The target is the recombinase RecA from Capnocytophaga, possibly a single domain of it.

Target sequence: MSFTTQQRKELTALKGIGDVFVTRLEQMGLDSVDKLAEASVDFILSAGAAITKSTCYKNSPQARKAAEEAIYWATEKLKKENVT

Starting nanobody, numbered sequentially along the chain: QVQLQESGGGLVQPGGSLRLSCAASGFTFSSYNMSWVRQAPGEGREWVSTIFMGGDPAYYADSVEGRFTIARDNVKNTLYLLMDSLKSDDTAVYYCARAGFYLDPESYKYWGQGTQVTVSS

Predicted starting complex, target first:
Amino acid sequence: MSFTTQQRKELTALKGIGDVFVTRLEQMGLDSVDKLAEASVDFILSAGAAITKSTCYKNSPQARKAAEEAIYWATEKLKKENVT
Amino acid sequence: QVQLQESGGGLVQPGGSLRLSCAASGFTFSSYNMSWVRQAPGEGREWVSTIFMGGDPAYYADSVEGRFTIARDNVKNTLYLLMDSLKSDDTAVYYCARAGFYLDPESYKYWGQGTQVTVSS
């Protein structure tokens, strides 16, 4: 699967998140709201470092903040979908 | 129901090779990252390798990098571990696992029964 057009638009509107970052989330298996919400920041940074072959990536405050924003977005999406 | 079944273990001499397989069912195999984890007698579980759902990238523990190759066939729903240049330290039960989105493999929820690999002269 992959994020829908609307989900991708919402993600790329978050501070520090562009199309490349969203593509990396999909490459590491975080390709749906449910999966992204259960991920840890440290996993995203480690998997991102493996994909980019760059240790600088996992030490980046910008990448950490982007991962935090993405997980938060997914968690809030699930709360809204599950509240009736 | 998620099911993982390992095979291909056995007794080999140091320097030998083995190929492990893991048949997966009960879930969309191509939508999940997969890992090999091993457990030597009297020790905790040690992460060996992970391969992403698209087959790339793959990454490995330092102790096996350059000697082991993880691969997957998303058509046959099968995970592989090709082990070359085996050493006595590689003796362990090898488990196939559906990887979670965490660093700690002890948090993975779905595991196979394991296949024994014994490296002995």

Every structure and binding outcome here is predicted by computation rather than measured.

## Mutant 1

Q: The binder's Pro57, in CDR2, rests against target Ile51. Does the Pro57→Ile mutant bind more tightly than the starting design?

A: Yes, it is predicted to bind more tightly, and it becomes the incumbent, the design on which further substitutions are made. Ile57 still meets Ile51, probably offering it more hydrophobic surface. Binder Tyr59 gains contact with target Ala50, while binder Phe101 loses target Glu38.

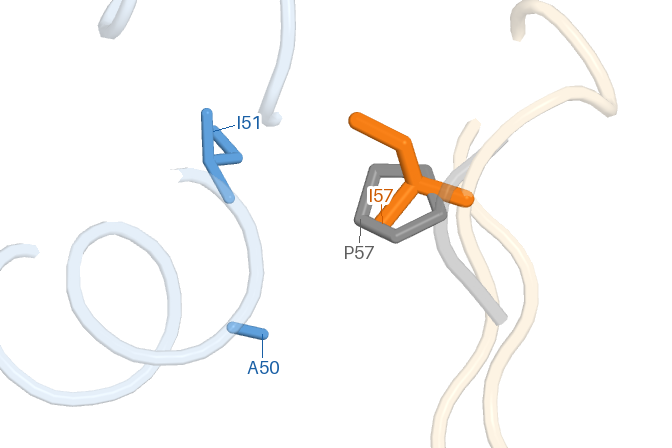
Pro57→Ile beside target Ala50 and Ile51, with the old side chain gray, the new one orange and target residues blue. These views use one predicted model apiece and draw its polar contacts as dashes; the text counts only contacts that most of the models share.

## Mutant 2

Q: Leu103, in the binder's CDR3, lies against target Asp42 and Phe43. Does Leu103→Ile weaken binding?

A: No, predicted binding looks unaffected, and the incumbent stays. Isoleucine keeps both contacts, presumably because it matches leucine in size and hydrophobicity.

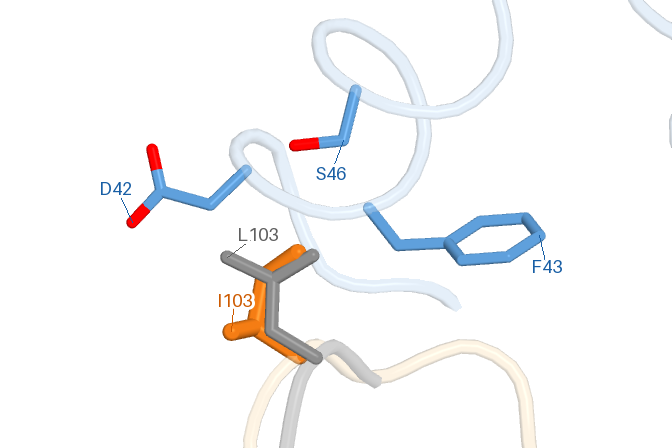
Leu103→Ile with target Asp42, Phe43 and Ser46.

## Mutant 3

Q: If Leu103→Tyr went into the binder at that same contact with target Asp42 and Phe43, would the complex be more or less stable?

A: Far less stable, by prediction. No reliable binding arrangement emerges; the long aromatic side chain may not fit where leucine and isoleucine do.

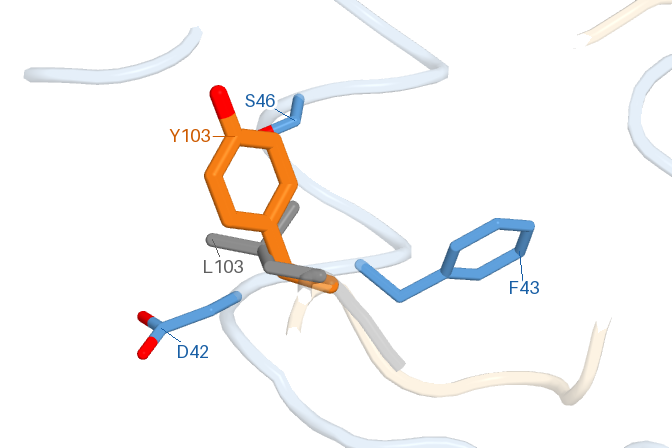
Leu103→Tyr with target Asp42, Phe43 and Ser46.

## Mutant 4

Q: Ser31, in CDR1, hydrogen-bonds through its backbone to target Lys35. How does Ser31→Gly alter recognition of the target?

A: Modelled recognition is essentially unchanged, and Ser31 stays. Glycine makes the same backbone bond, suggesting that the serine side chain adds little.

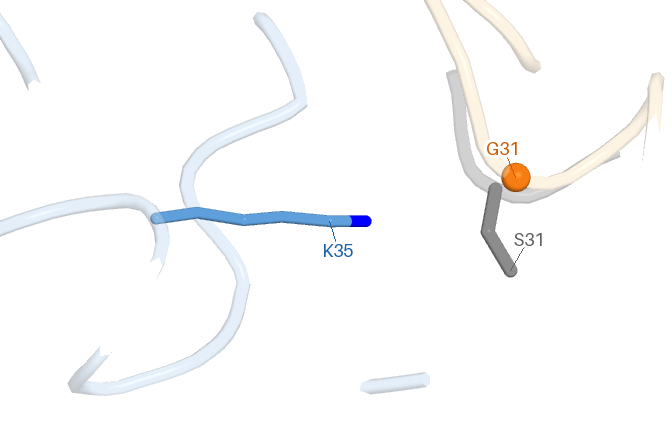
Ser31→Gly beside target Lys35.

## Mutant 5

Q: Gly100, in CDR3, only grazes target Phe43. Does Gly100→Trp damage binding?

A: It does; predicted binding suffers badly, and the binder cannot be placed with confidence. The loop may lack room for a large ring or need glycine's flexibility.

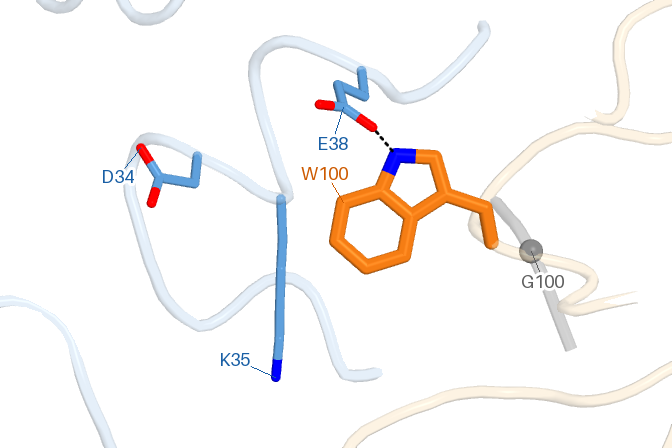
Gly100→Trp with target Asp34, Lys35 and Glu38.

## Mutant 6

Q: In CDR1, Ser31's backbone bonds to target Lys35, and Asn33 hydrogen-bonds to the backbone of target Met28. Does Ser31→Asp/Asn33→Leu bind more tightly than the incumbent?

A: No; predicted binding is weaker. Asp31 has no steady contact, and Leu33 leans on target Phe43. Binder Phe52, Phe101 and Leu103 gain target Gln27, Glu38 and Ser46 respectively, while binder Met53 loses target Asp31. The added packing apparently cannot repay two lost hydrogen bonds, though neither substitution is tested alone.

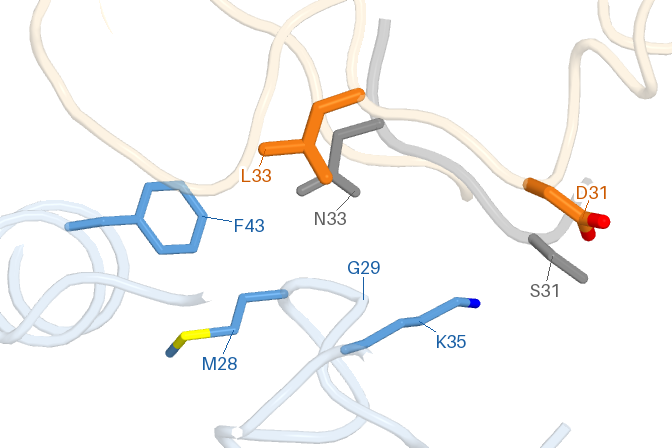
Ser31→Asp/Asn33→Leu with target Met28, Lys35 and Phe43.

## Mutant 7

Q: In CDR3, Phe101 nestles among target Gly29, Leu30, Lys35, Ala39 and Phe43, and bonds backbone to backbone with Ser40. Binder Tyr102 brushes target Glu38, Ser40 and Phe43. Does Phe101→Leu/Tyr102→Ser weaken binding?

A: Yes, sharply in the prediction, which finds no convincing complex. Losing the well-surrounded ring at 101 is a plausible cause, but the two effects cannot be separated.

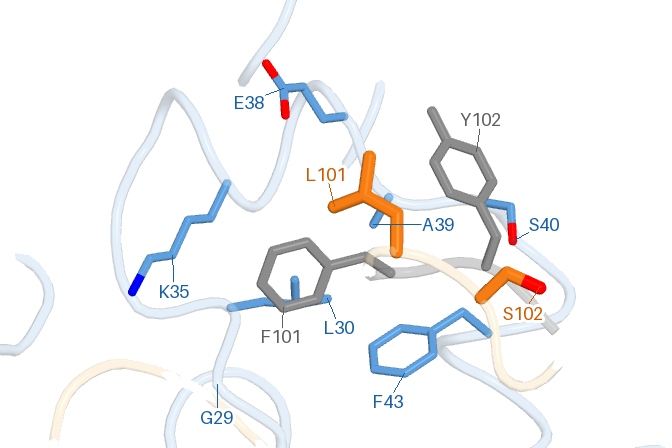
Phe101→Leu/Tyr102→Ser with target Leu30, Lys35, Ser40 and Phe43.

## Mutant 8

Q: Phe52, in CDR2, covers target Met28, Ala47 and Ile51, while binder Phe101 sits by target Leu30 and Phe43. With Phe52→Glu/Phe101→Glu, would the complex be more or less stable?

A: Much less stable, as computed, with no dependable binding geometry. Placing charges against two largely hydrophobic patches is probably costly.

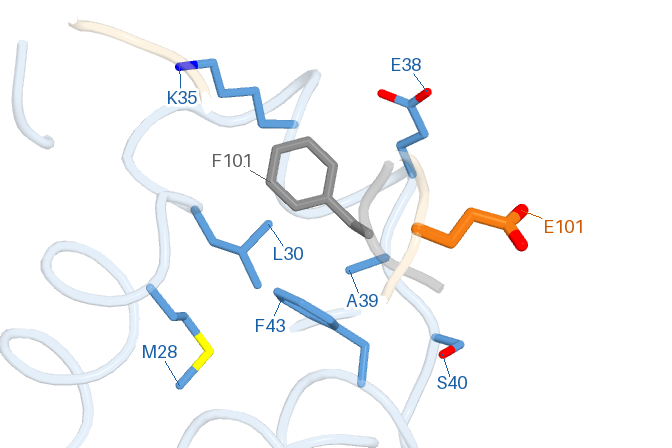
Phe101→Glu, laid onto the earlier design's pose, with target Leu30, Lys35 and Phe43.

## Mutant 9

Q: Binder Phe101 occupies the site lined by target Gly29, Leu30, Lys35, Ala39 and Phe43. How does Phe101→Tyr alter recognition?

A: Predicted recognition improves, making this the incumbent. Tyr101 keeps the backbone bond to target Ser40 and all the packing except that with Gly29. Its hydroxyl shows no new bond, so the contacts leave the gain unexplained.

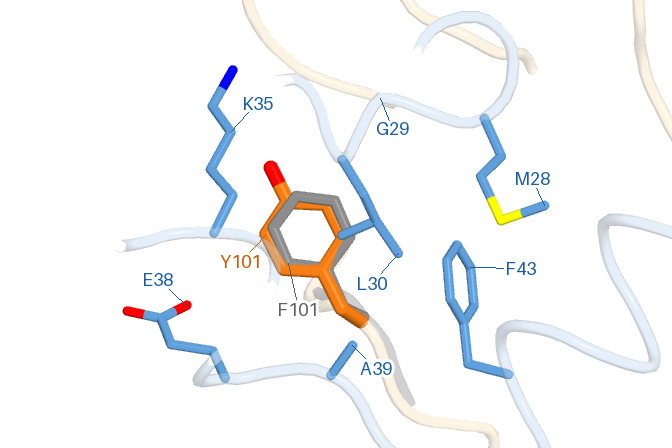
Phe101→Tyr with target Gly29, Leu30, Lys35 and Phe43.

## Mutant 10

Q: Tyr59, in CDR2, touches target Ala50, and binder Tyr101 meets target Leu30, Lys35, Ala39 and Phe43. Does Tyr59→Trp/Tyr101→Val damage binding?

A: It does; modelled binding suffers greatly, leaving the binder's placement uncertain. Valine is probably too short to replace the ring, although tryptophan's bulk may contribute.

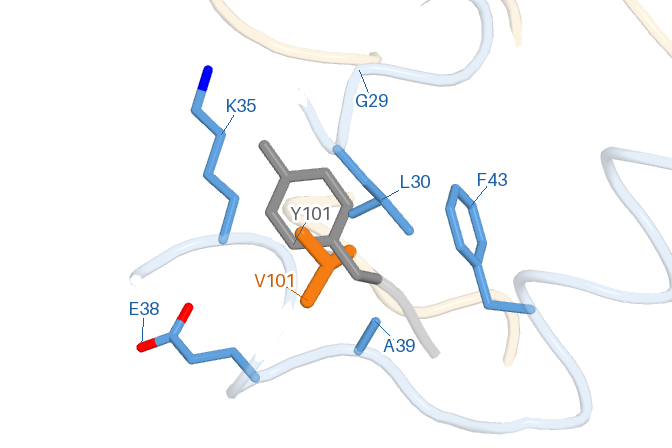
Tyr101→Val with target Leu30, Lys35, Ala39 and Phe43.

## Mutant 11

Q: Binder Gly100 makes only glancing contact with target Phe43. Does the Gly100→Phe mutant bind more tightly than the incumbent?

A: No; binding is predicted to be far weaker, with no trustworthy structure for the complex. As with tryptophan, crowding or loop distortion seems likely.

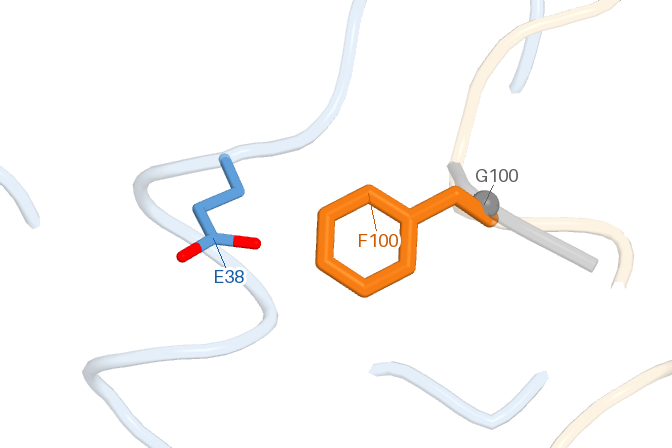
Gly100→Phe beside target Glu38.

## Mutant 12

Q: At the same binder position on the fringe of target Phe43, does Gly100→Tyr weaken binding?

A: Yes, predicted binding falls steeply, again without a clear docking arrangement. A hydroxyl apparently does nothing to make a ring acceptable here.

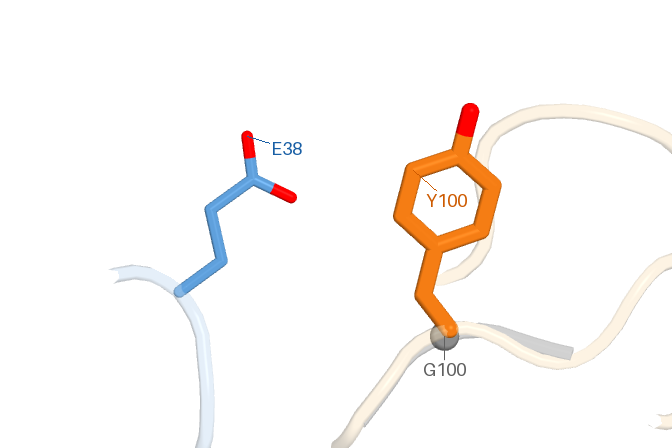
Gly100→Tyr beside target Glu38.

## Mutant 13

Q: Binder Phe52 contacts target Met28, Ala47 and Ile51, and binder Tyr101 lies by target Leu30 and Phe43. Would Phe52→Trp/Tyr101→Phe make the complex more or less stable?

A: Far less stable, by prediction, with no credible fit. Earlier designs dock with Phe101, so suspicion falls on the larger ring at 52, though it is not tested alone.

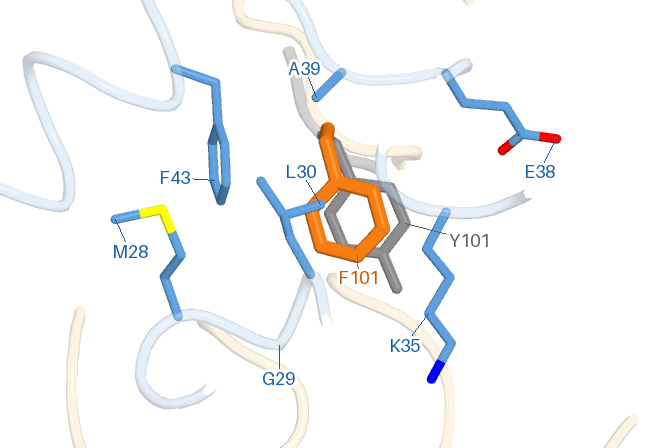
Tyr101→Phe with target Leu30, Lys35 and Phe43.

## Mutant 14

Q: In CDR3, Tyr101 touches target Leu30, Lys35, Ala39 and Phe43, whereas Glu106 has no lasting target contact. How does Tyr101→Phe/Glu106→Arg alter recognition?

A: Modelled recognition worsens. Phe101 keeps tyrosine's contacts and adds target Gly29 and Glu38, Arg106 finds no steady partner, and binder Ile57 loses a contact with target Ala50. The decline fits the preference for tyrosine in mutant 9, but arginine's share is unknown.

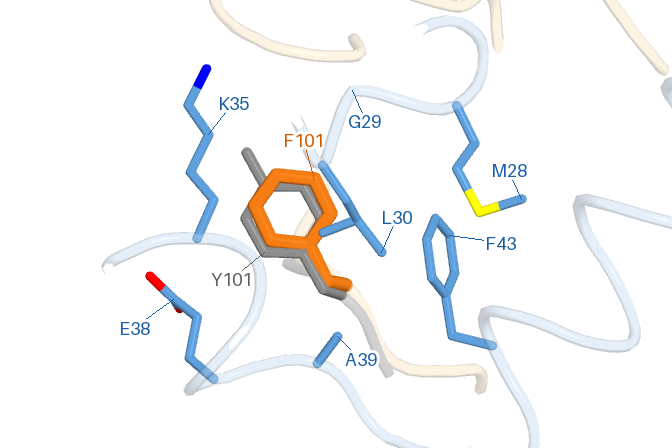
Tyr101→Phe with target Gly29, Lys35, Glu38 and Phe43.

## Mutant 15

Q: The incumbent's Ile57 spans target Ala50 and Ile51. Does Ile57→Val damage binding?

A: It doesn't; predicted binding holds steady, and Ile57 stays. Valine loses Ala50 but keeps Ile51, which seems the more important contact.

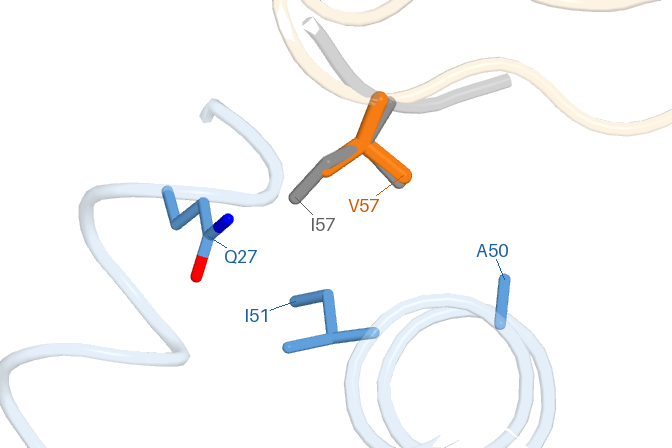
Ile57→Val with target Gln27, Ala50 and Ile51.

## Mutant 16

Q: In CDR2, Phe52 covers target Met28, Ala47 and Ile51, and Met53 lies along target Gly29 and Asp31. Does Phe52→Tyr/Met53→Asp bind more tightly than the incumbent?

A: No; computed binding is much weaker, and no well-defined complex appears. The hydroxyl may suit the hydrophobic patch poorly, the aspartate may repel target Asp31, or both.

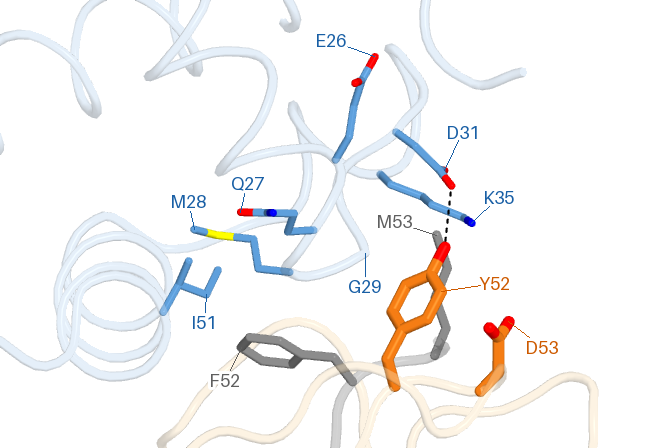
Phe52→Tyr/Met53→Asp with target Met28, Gly29, Asp31 and Ile51.

## Mutant 17

Q: Binder Met53 touches target Gly29 and Asp31, while binder Tyr102 skims target Glu38, Ser40 and Phe43. Does Met53→His/Tyr102→Glu weaken binding?

A: No, it strengthens predicted binding, and this mutant becomes the incumbent. His53 keeps Gly29, loses Asp31 and hydrogen-bonds to the backbone of target Glu26. Glu102 remains peripheral, and binder Tyr101 gains target Glu38. The new bond may help, but neither substitution can take sole credit.

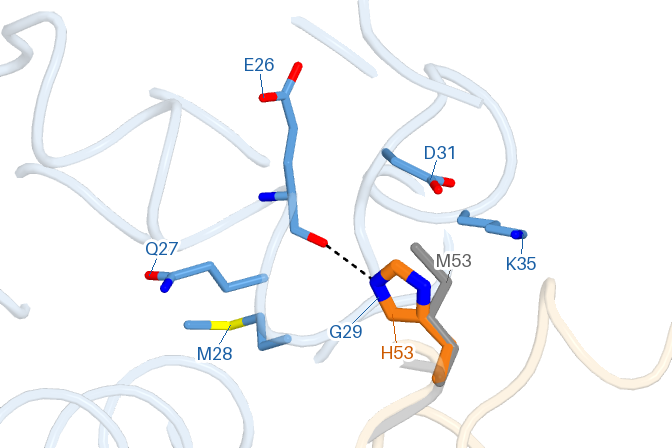
Met53→His with target Glu26, Gly29 and Asp31.

## Mutant 18

Q: Binder Asn33 hydrogen-bonds to the backbone of target Met28. If Asn33→Ile went in, would the complex be more or less stable?

A: Far less stable, as modelled, with no reliable placement. Isoleucine's side chain cannot make that bond, which likely matters, since the weaker mutant carrying Leu33 also lacks it.

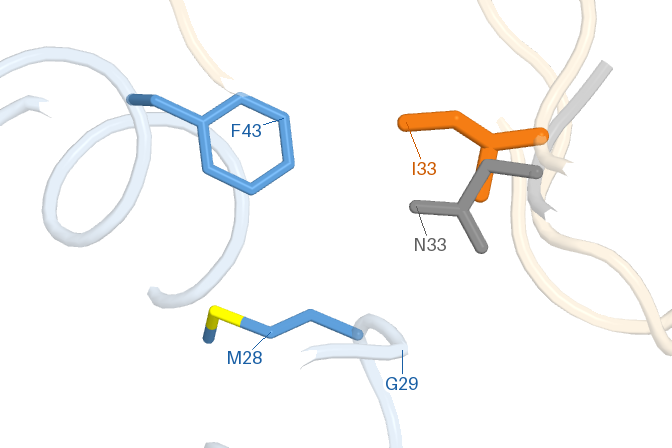
Asn33→Ile with target Met28, Gly29 and Phe43.

## What the predictions favor

The best design carries Met53→His/Pro57→Ile/Phe101→Tyr/Tyr102→Glu and is predicted to bind far better than the starting nanobody.

Final sequence: QVQLQESGGGLVQPGGSLRLSCAASGFTFSSYNMSWVRQAPGEGREWVSTIFHGGDIAYYADSVEGRFTIARDNVKNTLYLLMDSLKSDDTAVYYCARAGYELDPESYKYWGQGTQVTVSS

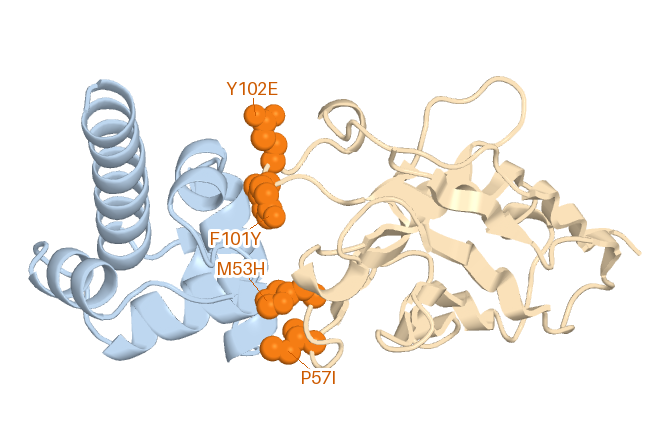
The whole final complex, with the target pale blue, the binder pale orange and side chains that differ from the start as orange spheres.

The predictions favor two aromatic anchors on the binder. Tyr101 sits among target Leu30, Lys35, Glu38, Ala39 and Phe43, while Phe52 covers target Gln27, Met28, Ala47 and Ile51. Branched hydrophobic side chains suit the flanks: isoleucine or valine at 57 against target Ile51, and leucine or isoleucine at 103 against target Asp42 and Phe43. Binder Tyr32 and Tyr59 add packing with target Lys35 and Ala50 respectively.

The favored polar contacts involve backbone atoms. Binder Asn33 and His53 (introduced together with Glu102) bond to the main chain of target Met28 and Glu26, and the binder's own backbone at 31 and 101 bonds to target Lys35 and Ser40.

The predictions argue against aromatic rings replacing binder Gly100, tyrosine at 103 and hydrophobic replacements for Asn33. Replacing Phe52 or removing the ring at 101 also looks unfavorable, although that evidence comes only from paired substitutions.